The target was the DNA helicase IV N-terminal domain-containing protein from Cryobacterium.

Target sequence: MPSTWQPSAWGKVLTRSGNWKLALHGDSVTVTLSGVAIVTAVENFDAVVVTRGVFWSQIRLEVGEWVSRLYGIRSKDAAAFERAFAATLEALQLRQRTAEIDAAAQRASLG

Starting nanobody, numbered sequentially along the chain: DVQLVESGGGLVQAGGSLRLSCAASGFTNREAPLYWGRQAPGKGREWVSGIIVNGKLIAYASSVKGRFTISRDNAKNTLYLQMNNLKPEDTALYYCAKSRSGGPIFFYREGDLYWGQGTQVTVSS

Computed backbone of the complex, before any changes:
Amino acid sequence: MPSTWQPSAWGKVLTRSGNWKLALHGDSVTVTLSGVAIVTAVENFDAVVVTRGVFWSQIRLEVGEWVSRLYGIRSKDAAAFERAFAATLEALQLRQRTAEIDAAAQRASLG
Amino acid sequence: DVQLVESGGGLVQAGGSLRLSCAASGFTNREAPLYWGRQAPGKGREWVSGIIVNGKLIAYASSVKGRFTISRDNAKNTLYLQMNNLKPEDTALYYCAKSRSGGPIFFYREGDLYWGQGTQVTVSS
Repeated sequence: MPSTWQPSAWGKVLTRSGNWKLALHGDSVTVTLSGVAIVTAVENFDAVVVTRGVFWSQIRLEVGEWVSRLYGIRSKDAAAFERAFAATLEALQLRQRTAEIDAAAQRASLG
Repeated sequence: DVQLVESGGGLVQAGGSLRLSCAASGFTNREAPLYWGRQAPGKGREWVSGIIVNGKLIAYASSVKGRFTISRDNAKNTLYLQMNNLKPEDTALYYCAKSRSGGPIFFYREGDLYWGQGTQVTVSS
């Protein structure tokens, strides 16, 4: 299962995309663009929006005031990122809910 | 009166590690973003890494990603840079910097930063 995504060579030319890379490691996303790697947890995104074209897609990422638009990725690869991101976020949220339930149950057993 | 004081620099062989510290004081906003920059001899100042106000975003220059780790201890008002697998090209005077503005601010707005005086890192072959 891929953990990194990037524009294709043709996508870069045809959509005038720069070189960028997305990586998903554990619960964190790394976005590399213009010589900078930006790291944040999946739960910190205000928006992750894939706009699909026939061949190429755009991914829009928002964390607070930071907004990034990533072009030139093949549409199937953008869909794969979208699924991986959603699965990671859902798994994290489940772990957090389970931890809250366990903590509440432990507090009740001490009372 | 913002004060930024770096420490932890030194001489190390290539492949080695150092941990830089930046004691930060005089802030009215303790949540303000903090950054590391560096300047090699004869070159302009280069942004290295940053961590923003609420801890939600961390950023690295691509040349140091995976080798350097920025962290912040809010209780001690201290910014750290753990530098691993050091290379001769990492040789520079390292500065911490603070955003003058509130909110998440990326390093490339140089006019918006306070800078410390720096700590020297020298990596020998």

All structures and binding outcomes described here were predicted by computation, and none was measured in an assay.

With K56E, in CDR2, the predicted hold of the binder on the target loosened sharply. K56 had rested against target N44 and hydrogen-bonded through its backbone to target T40 and N44. The mutant could not be placed reliably, although repulsion between glutamate and the nearby target D46 was a plausible cause.

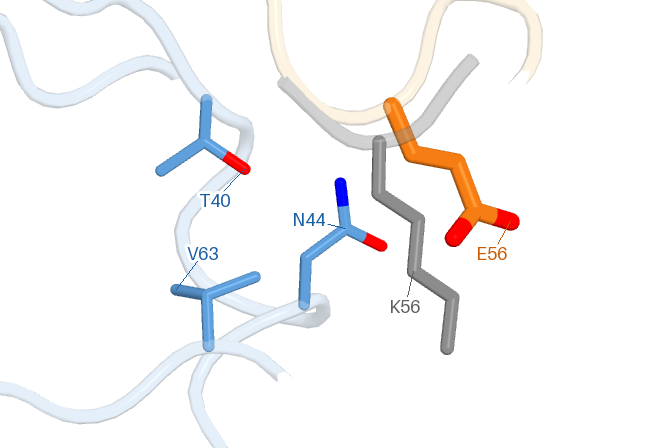
K56E laid onto the earlier pose, with the old side chain gray, the new one orange, and target T40, N44 and V63 blue. These views use one predicted model apiece and draw its polar contacts as dashes; a bond that most other predictions lack is treated as absent in the text.

The effect of K56S on computed binding, judged against the starting design, was a large reduction. Again no dependable pose emerged. Serine is small and uncharged, so the loss of lysine's reach or positive charge near target N44 appeared to be damaging even without repulsion.

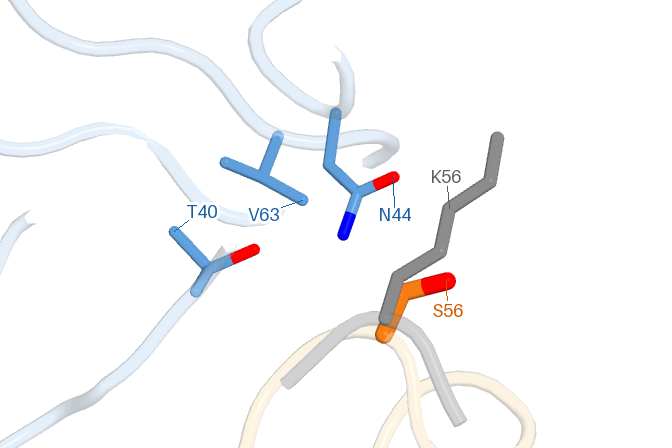
K56S beside target T40, N44 and V63.

Introduced into the starting design, L57F produced a large loss in predicted binding. This CDR2 leucine had nestled against target T40, V63 and W66. A rigid aromatic ring may have fitted that largely nonpolar patch poorly, but the mutant's placement was too uncertain to tell.

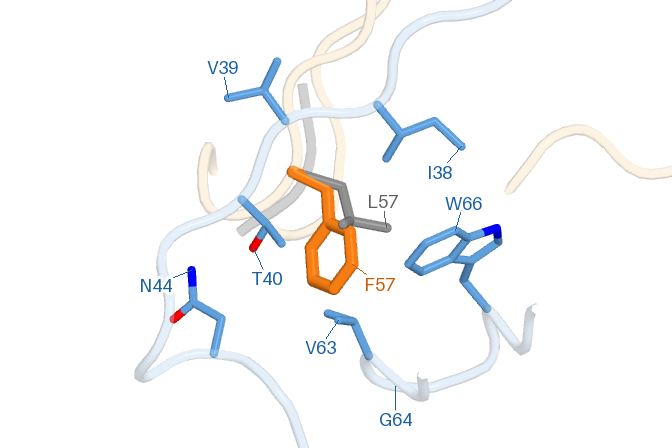
L57F laid onto the earlier pose, among target I38, T40, V63 and W66.

With A59M, the binder likely ranked alongside the starting design. The CDR2 alanine had touched target I38, whereas methionine lay against target V36, and binder V53 and K56 gained contact with target V63. Trading one nonpolar partner for another apparently brought no net advantage, and alanine stayed.

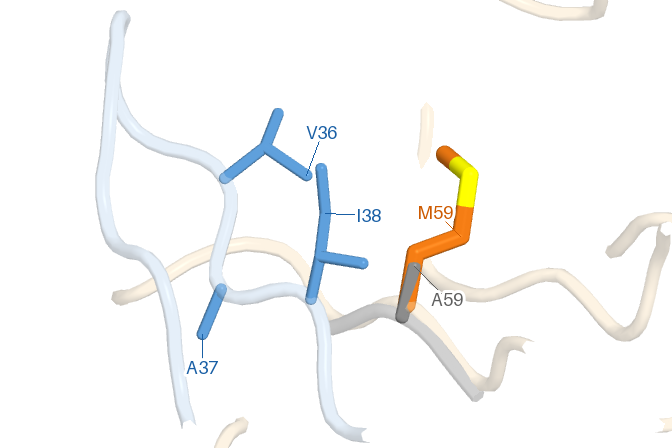
A59M beside target V36, A37 and I38.

With K56D+F106W, the modelled hold on the target weakened greatly. F106, in CDR3, had only grazed target I38, and the mutant gave no trustworthy pose. An acid in place of the lysine beside target N44 recalled K56E, but its effect could not be separated from that of the larger ring.

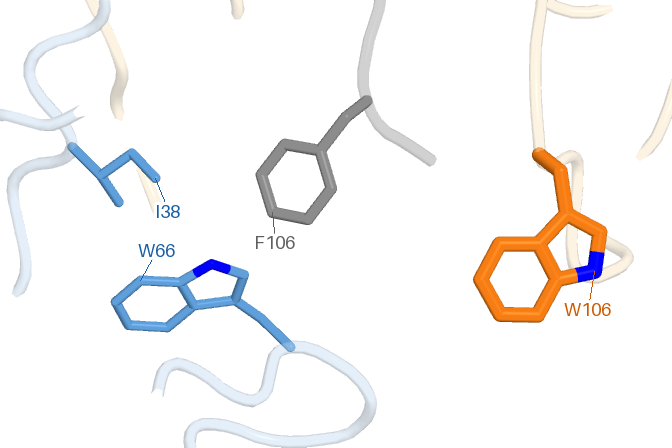
F106W laid onto the earlier pose, near target I38 and W66.

The effect of V53M+K56R on predicted binding, judged against the starting design, was an improvement. In CDR2, V53 had made no lasting contact, whereas methionine reached target V63. R56 kept the backbone hydrogen bond to target T40 and the packing against N44. Its side chain also bonded to the target backbone at N44, lay against V63 and formed a salt bridge with D46.

Arginine's broad, charged tip can engage a carboxylate and a carbonyl together, which probably suited this site, although neither substitution was tested alone. The double mutant became the current lead.

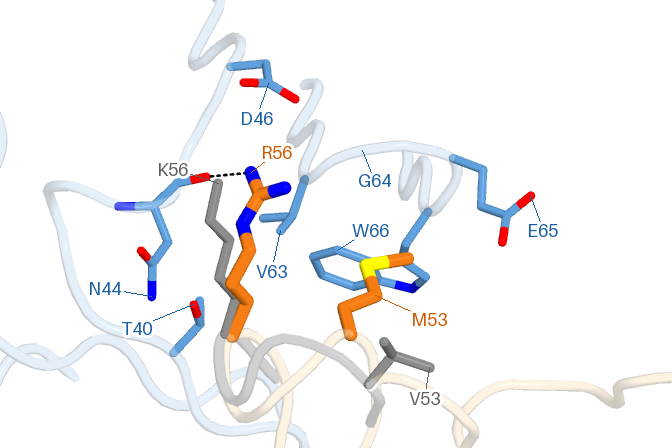
V53M+K56R with target T40, N44, D46 and V63.

Introduced into the current lead, A59I produced no net change in computed binding. Alanine's packing against target I38 gave way to glancing contacts with V36, A37 and I38, and binder W47 lost its contact with target V36. Extra bulk again seemed to offer little here, and the substitution was not kept.

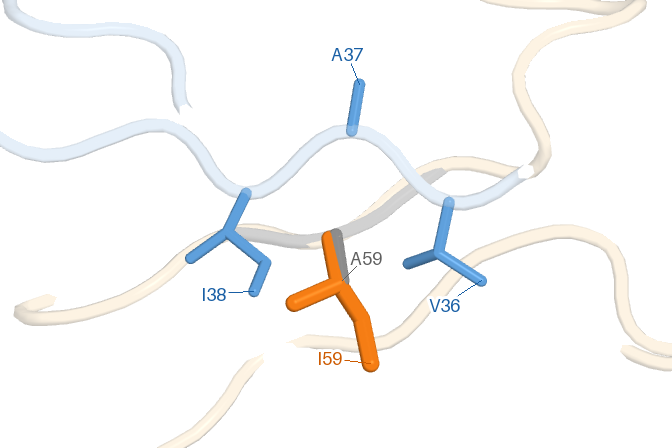
A59I beside target V36, A37 and I38.

With L57V+F106L, the binder likely ranked below the current lead. The shorter V57 retained target V63 but lost T40 and W66. Binder position 106 kept target I38 and exchanged V36 for W66, while binder P104 met target E65. Thinner packing at 57 was a reasonable explanation, though either substitution could have contributed.

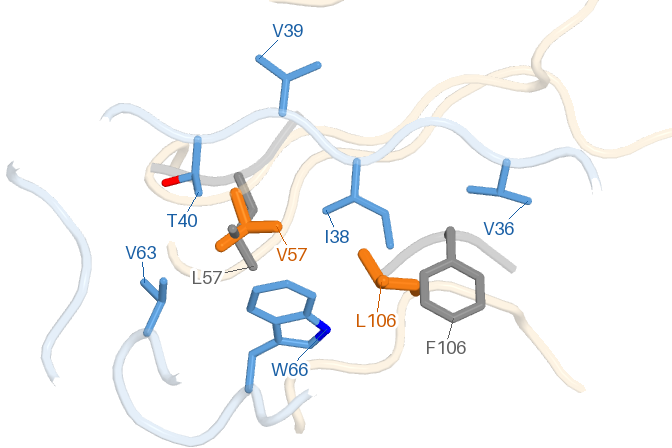
L57V+F106L among target V36, I38, T40, V63 and W66.

With R56H, the predicted hold on the target loosened markedly. Histidine made backbone hydrogen bonds to target T40 and N44 and still touched N44. Gone were the salt bridge to target D46, the side-chain bond to N44 and the contact with V63. Shorter and mostly neutral, histidine presumably lacked the necessary reach and charge.

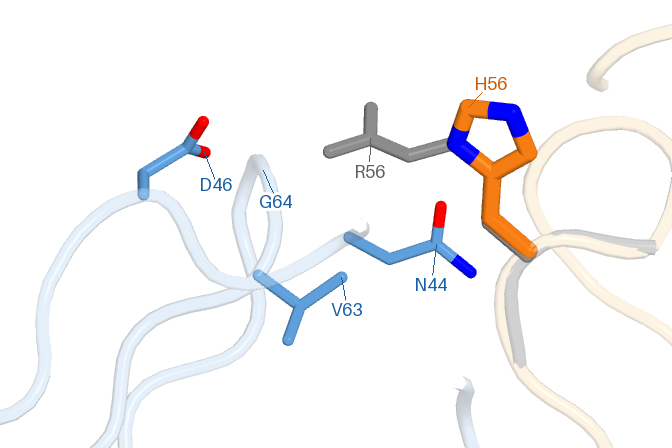
R56H near target N44, D46 and V63.

The effect of R56Y on modelled binding, relative to the current lead, was a steep reduction. Tyrosine preserved the backbone bond to target T40 and the packing on N44, but gave up arginine's links to target D46, V63 and the N44 backbone. Size alone therefore seemed a poor replacement for a long cationic side chain.

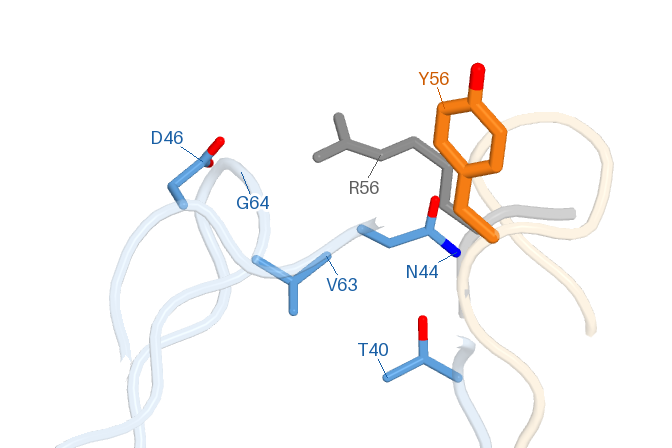
R56Y near target T40, N44, D46 and V63.

Introduced into the current lead, I58L produced a gain in predicted binding and was carried forward. Both isomers made the same backbone-to-backbone hydrogen bond from CDR2 to target V39, so the residue's own contacts did not explain the gain. Its neighbour L57, however, now reached target I38. Moving the side-chain branch away from the backbone may have let this segment settle more favorably.

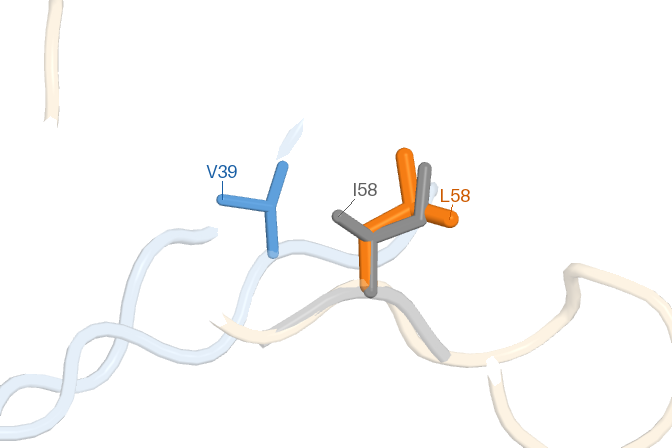
I58L beside target V39.

With L57I+F106V, the binder likely ranked far below the current lead, which now included L58. The pose shifted, and I57 kept no persistent contact where leucine had engaged target I38, T40, V63 and W66. F106 had covered target V36, I38 and W66, whereas valine merely brushed the stretch from W66 to R69. Binder P104 gained target E65, apparently too little to offset the nonpolar packing lost by the pair.

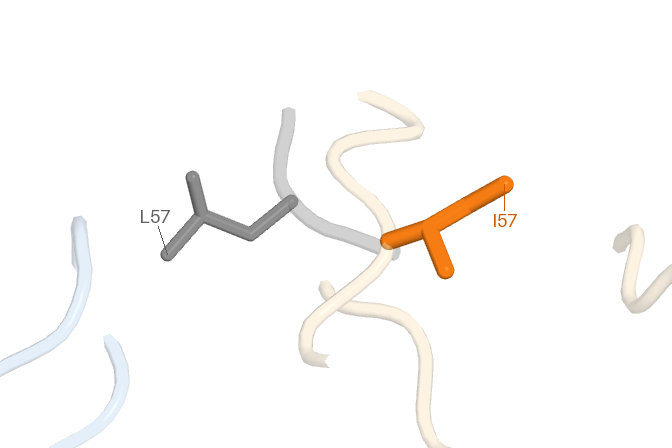
L57I, with the old binder laid onto the new pose and no target residue drawn.

With M53G+L58K, the computed hold on the target slackened greatly. Glycine lost methionine's contacts with target V63 and G64, while K58 maintained the backbone bond to target V39. Binder A59 gained target I38, and binder I105 parted from target W66. Lost packing, a more flexible loop or the new charge could each have played a part.

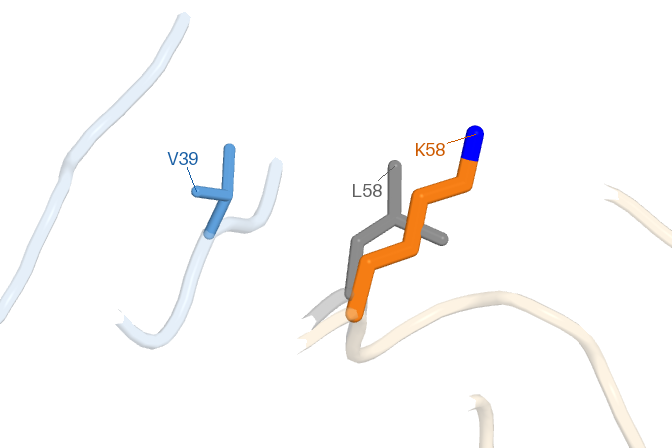
L58K beside target V39.

The effect of R56N+I105M on predicted binding, set against the current lead, was a large reduction. R56 had paired with target D46, and I105, in CDR3, had leaned on target W66. No reliable arrangement was found for the mutant. Asparagine cannot form a salt bridge, which fitted the earlier losses at 56, but a cost from methionine could not be excluded.

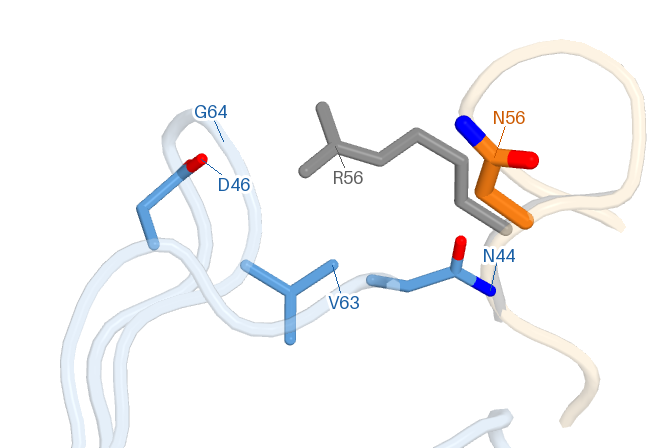
R56N near target N44, D46 and V63.

Introduced into the current lead, L57I+F106L produced a heavy loss in modelled binding. L57 and F106 had both pressed against target I38 and W66, and the mutant's pose was too uncertain for new contacts to be assigned. Both replacements were hydrophobic, suggesting that shape mattered at one or both positions.

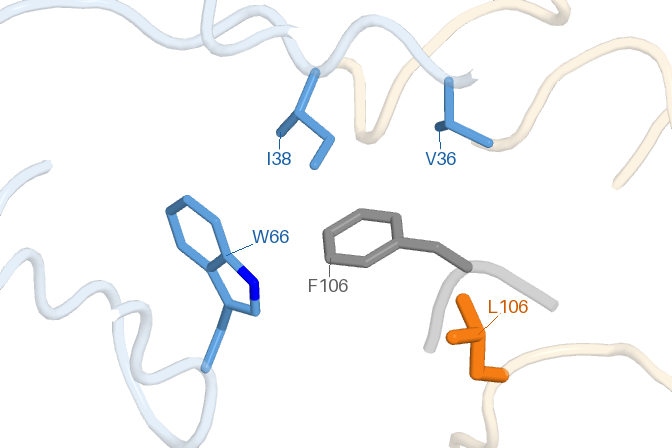
F106L laid onto the earlier pose, near target V36, I38 and W66.

With I105L, the binder likely ranked level with the current lead. Leucine lay against target W66 as isoleucine had, so this contact appeared tolerant of a change in branching. Isoleucine was retained.

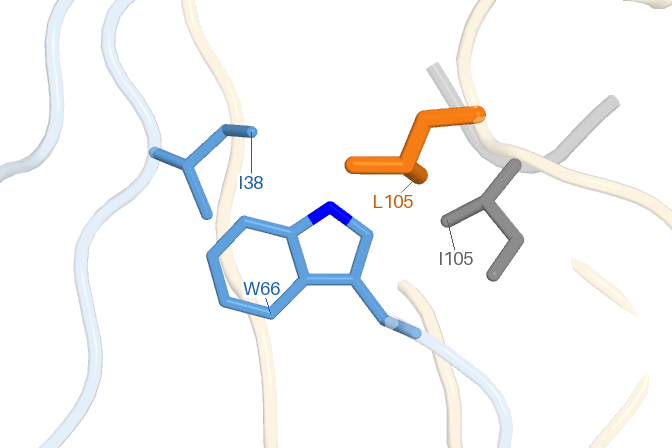
I105L near target I38 and W66.

With M53F+L58T, the expected hold on the target loosened severely. Phenylalanine did not sustain methionine's contacts with target V63 and G64. T58 kept the backbone pairing with target V39 and added a side-chain hydrogen bond to the same backbone. Binder A59 and K65 gained target I38 and V39, respectively, but binder R56 lost target V63 and binder I105 lost target W66. The added contacts seemingly did not repay the lost packing.

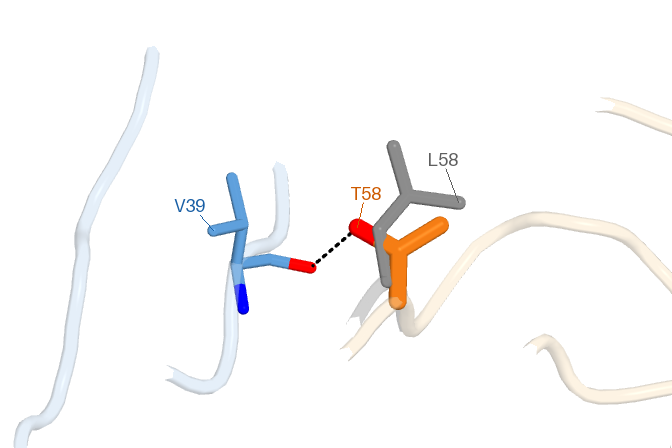
L58T beside target V39.

The effect of M53I+L58Y on computed binding, judged against the current lead, was a large reduction. I53 still touched target V63, with E65 replacing G64 as a partner, and Y58 preserved the backbone bond to target V39. These modest differences did not explain so large a loss.

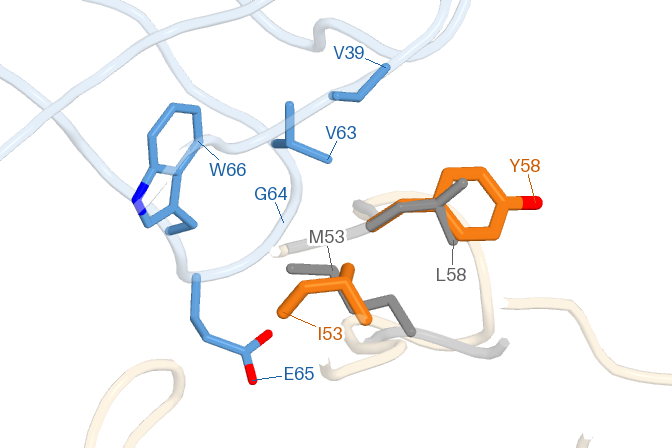
M53I+L58Y with target V39, V63, G64 and E65.

The best design of the series carried V53M+K56R+I58L. It was predicted to bind far better than the starting nanobody, and its interface was modelled with moderate confidence.

Final sequence: DVQLVESGGGLVQAGGSLRLSCAASGFTNREAPLYWGRQAPGKGREWVSGIIMNGRLLAYASSVKGRFTISRDNAKNTLYLQMNNLKPEDTALYYCAKSRSGGPIFFYREGDLYWGQGTQVTVSS

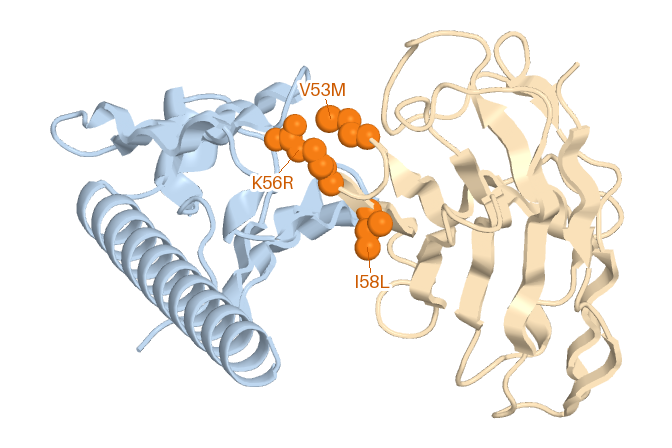
The whole final complex, with the target pale blue, the binder pale orange and the side chains that differ from the start as orange spheres.

The predictions favored a binder that paired its backbone with a target strand and the adjoining loop: binder L58 with target V39, Y60 with A37, and S62 with G35. The binder's framework residues W47 and K65 added packing against target V36 and A37. At binder position 56, the preferred side chain was arginine, long and positive enough to reach target D46 while bonding to the backbone of N44. Every mutant with an acidic or neutral residue there fared far worse.

Over the target's nonpolar patch of I38, V63 and W66, the predictions favored particular hydrophobic shapes. Leucine was preferred at binder position 57, where phenylalanine was harmful alone and valine or isoleucine appeared only in poorer double mutants. Leucine also surpassed isoleucine at 58. The binder's M53, against target V63 and G64, and F106, across target V36, I38 and W66, were supported only by paired substitutions. By contrast, methionine or isoleucine at 59 and leucine at 105 were tolerated without benefit.

On these predictions, the changes to avoid were removing the positive charge at 56, reshaping L57 alone or together with F106, and replacing M53 while putting a charged, polar or aromatic residue at 58.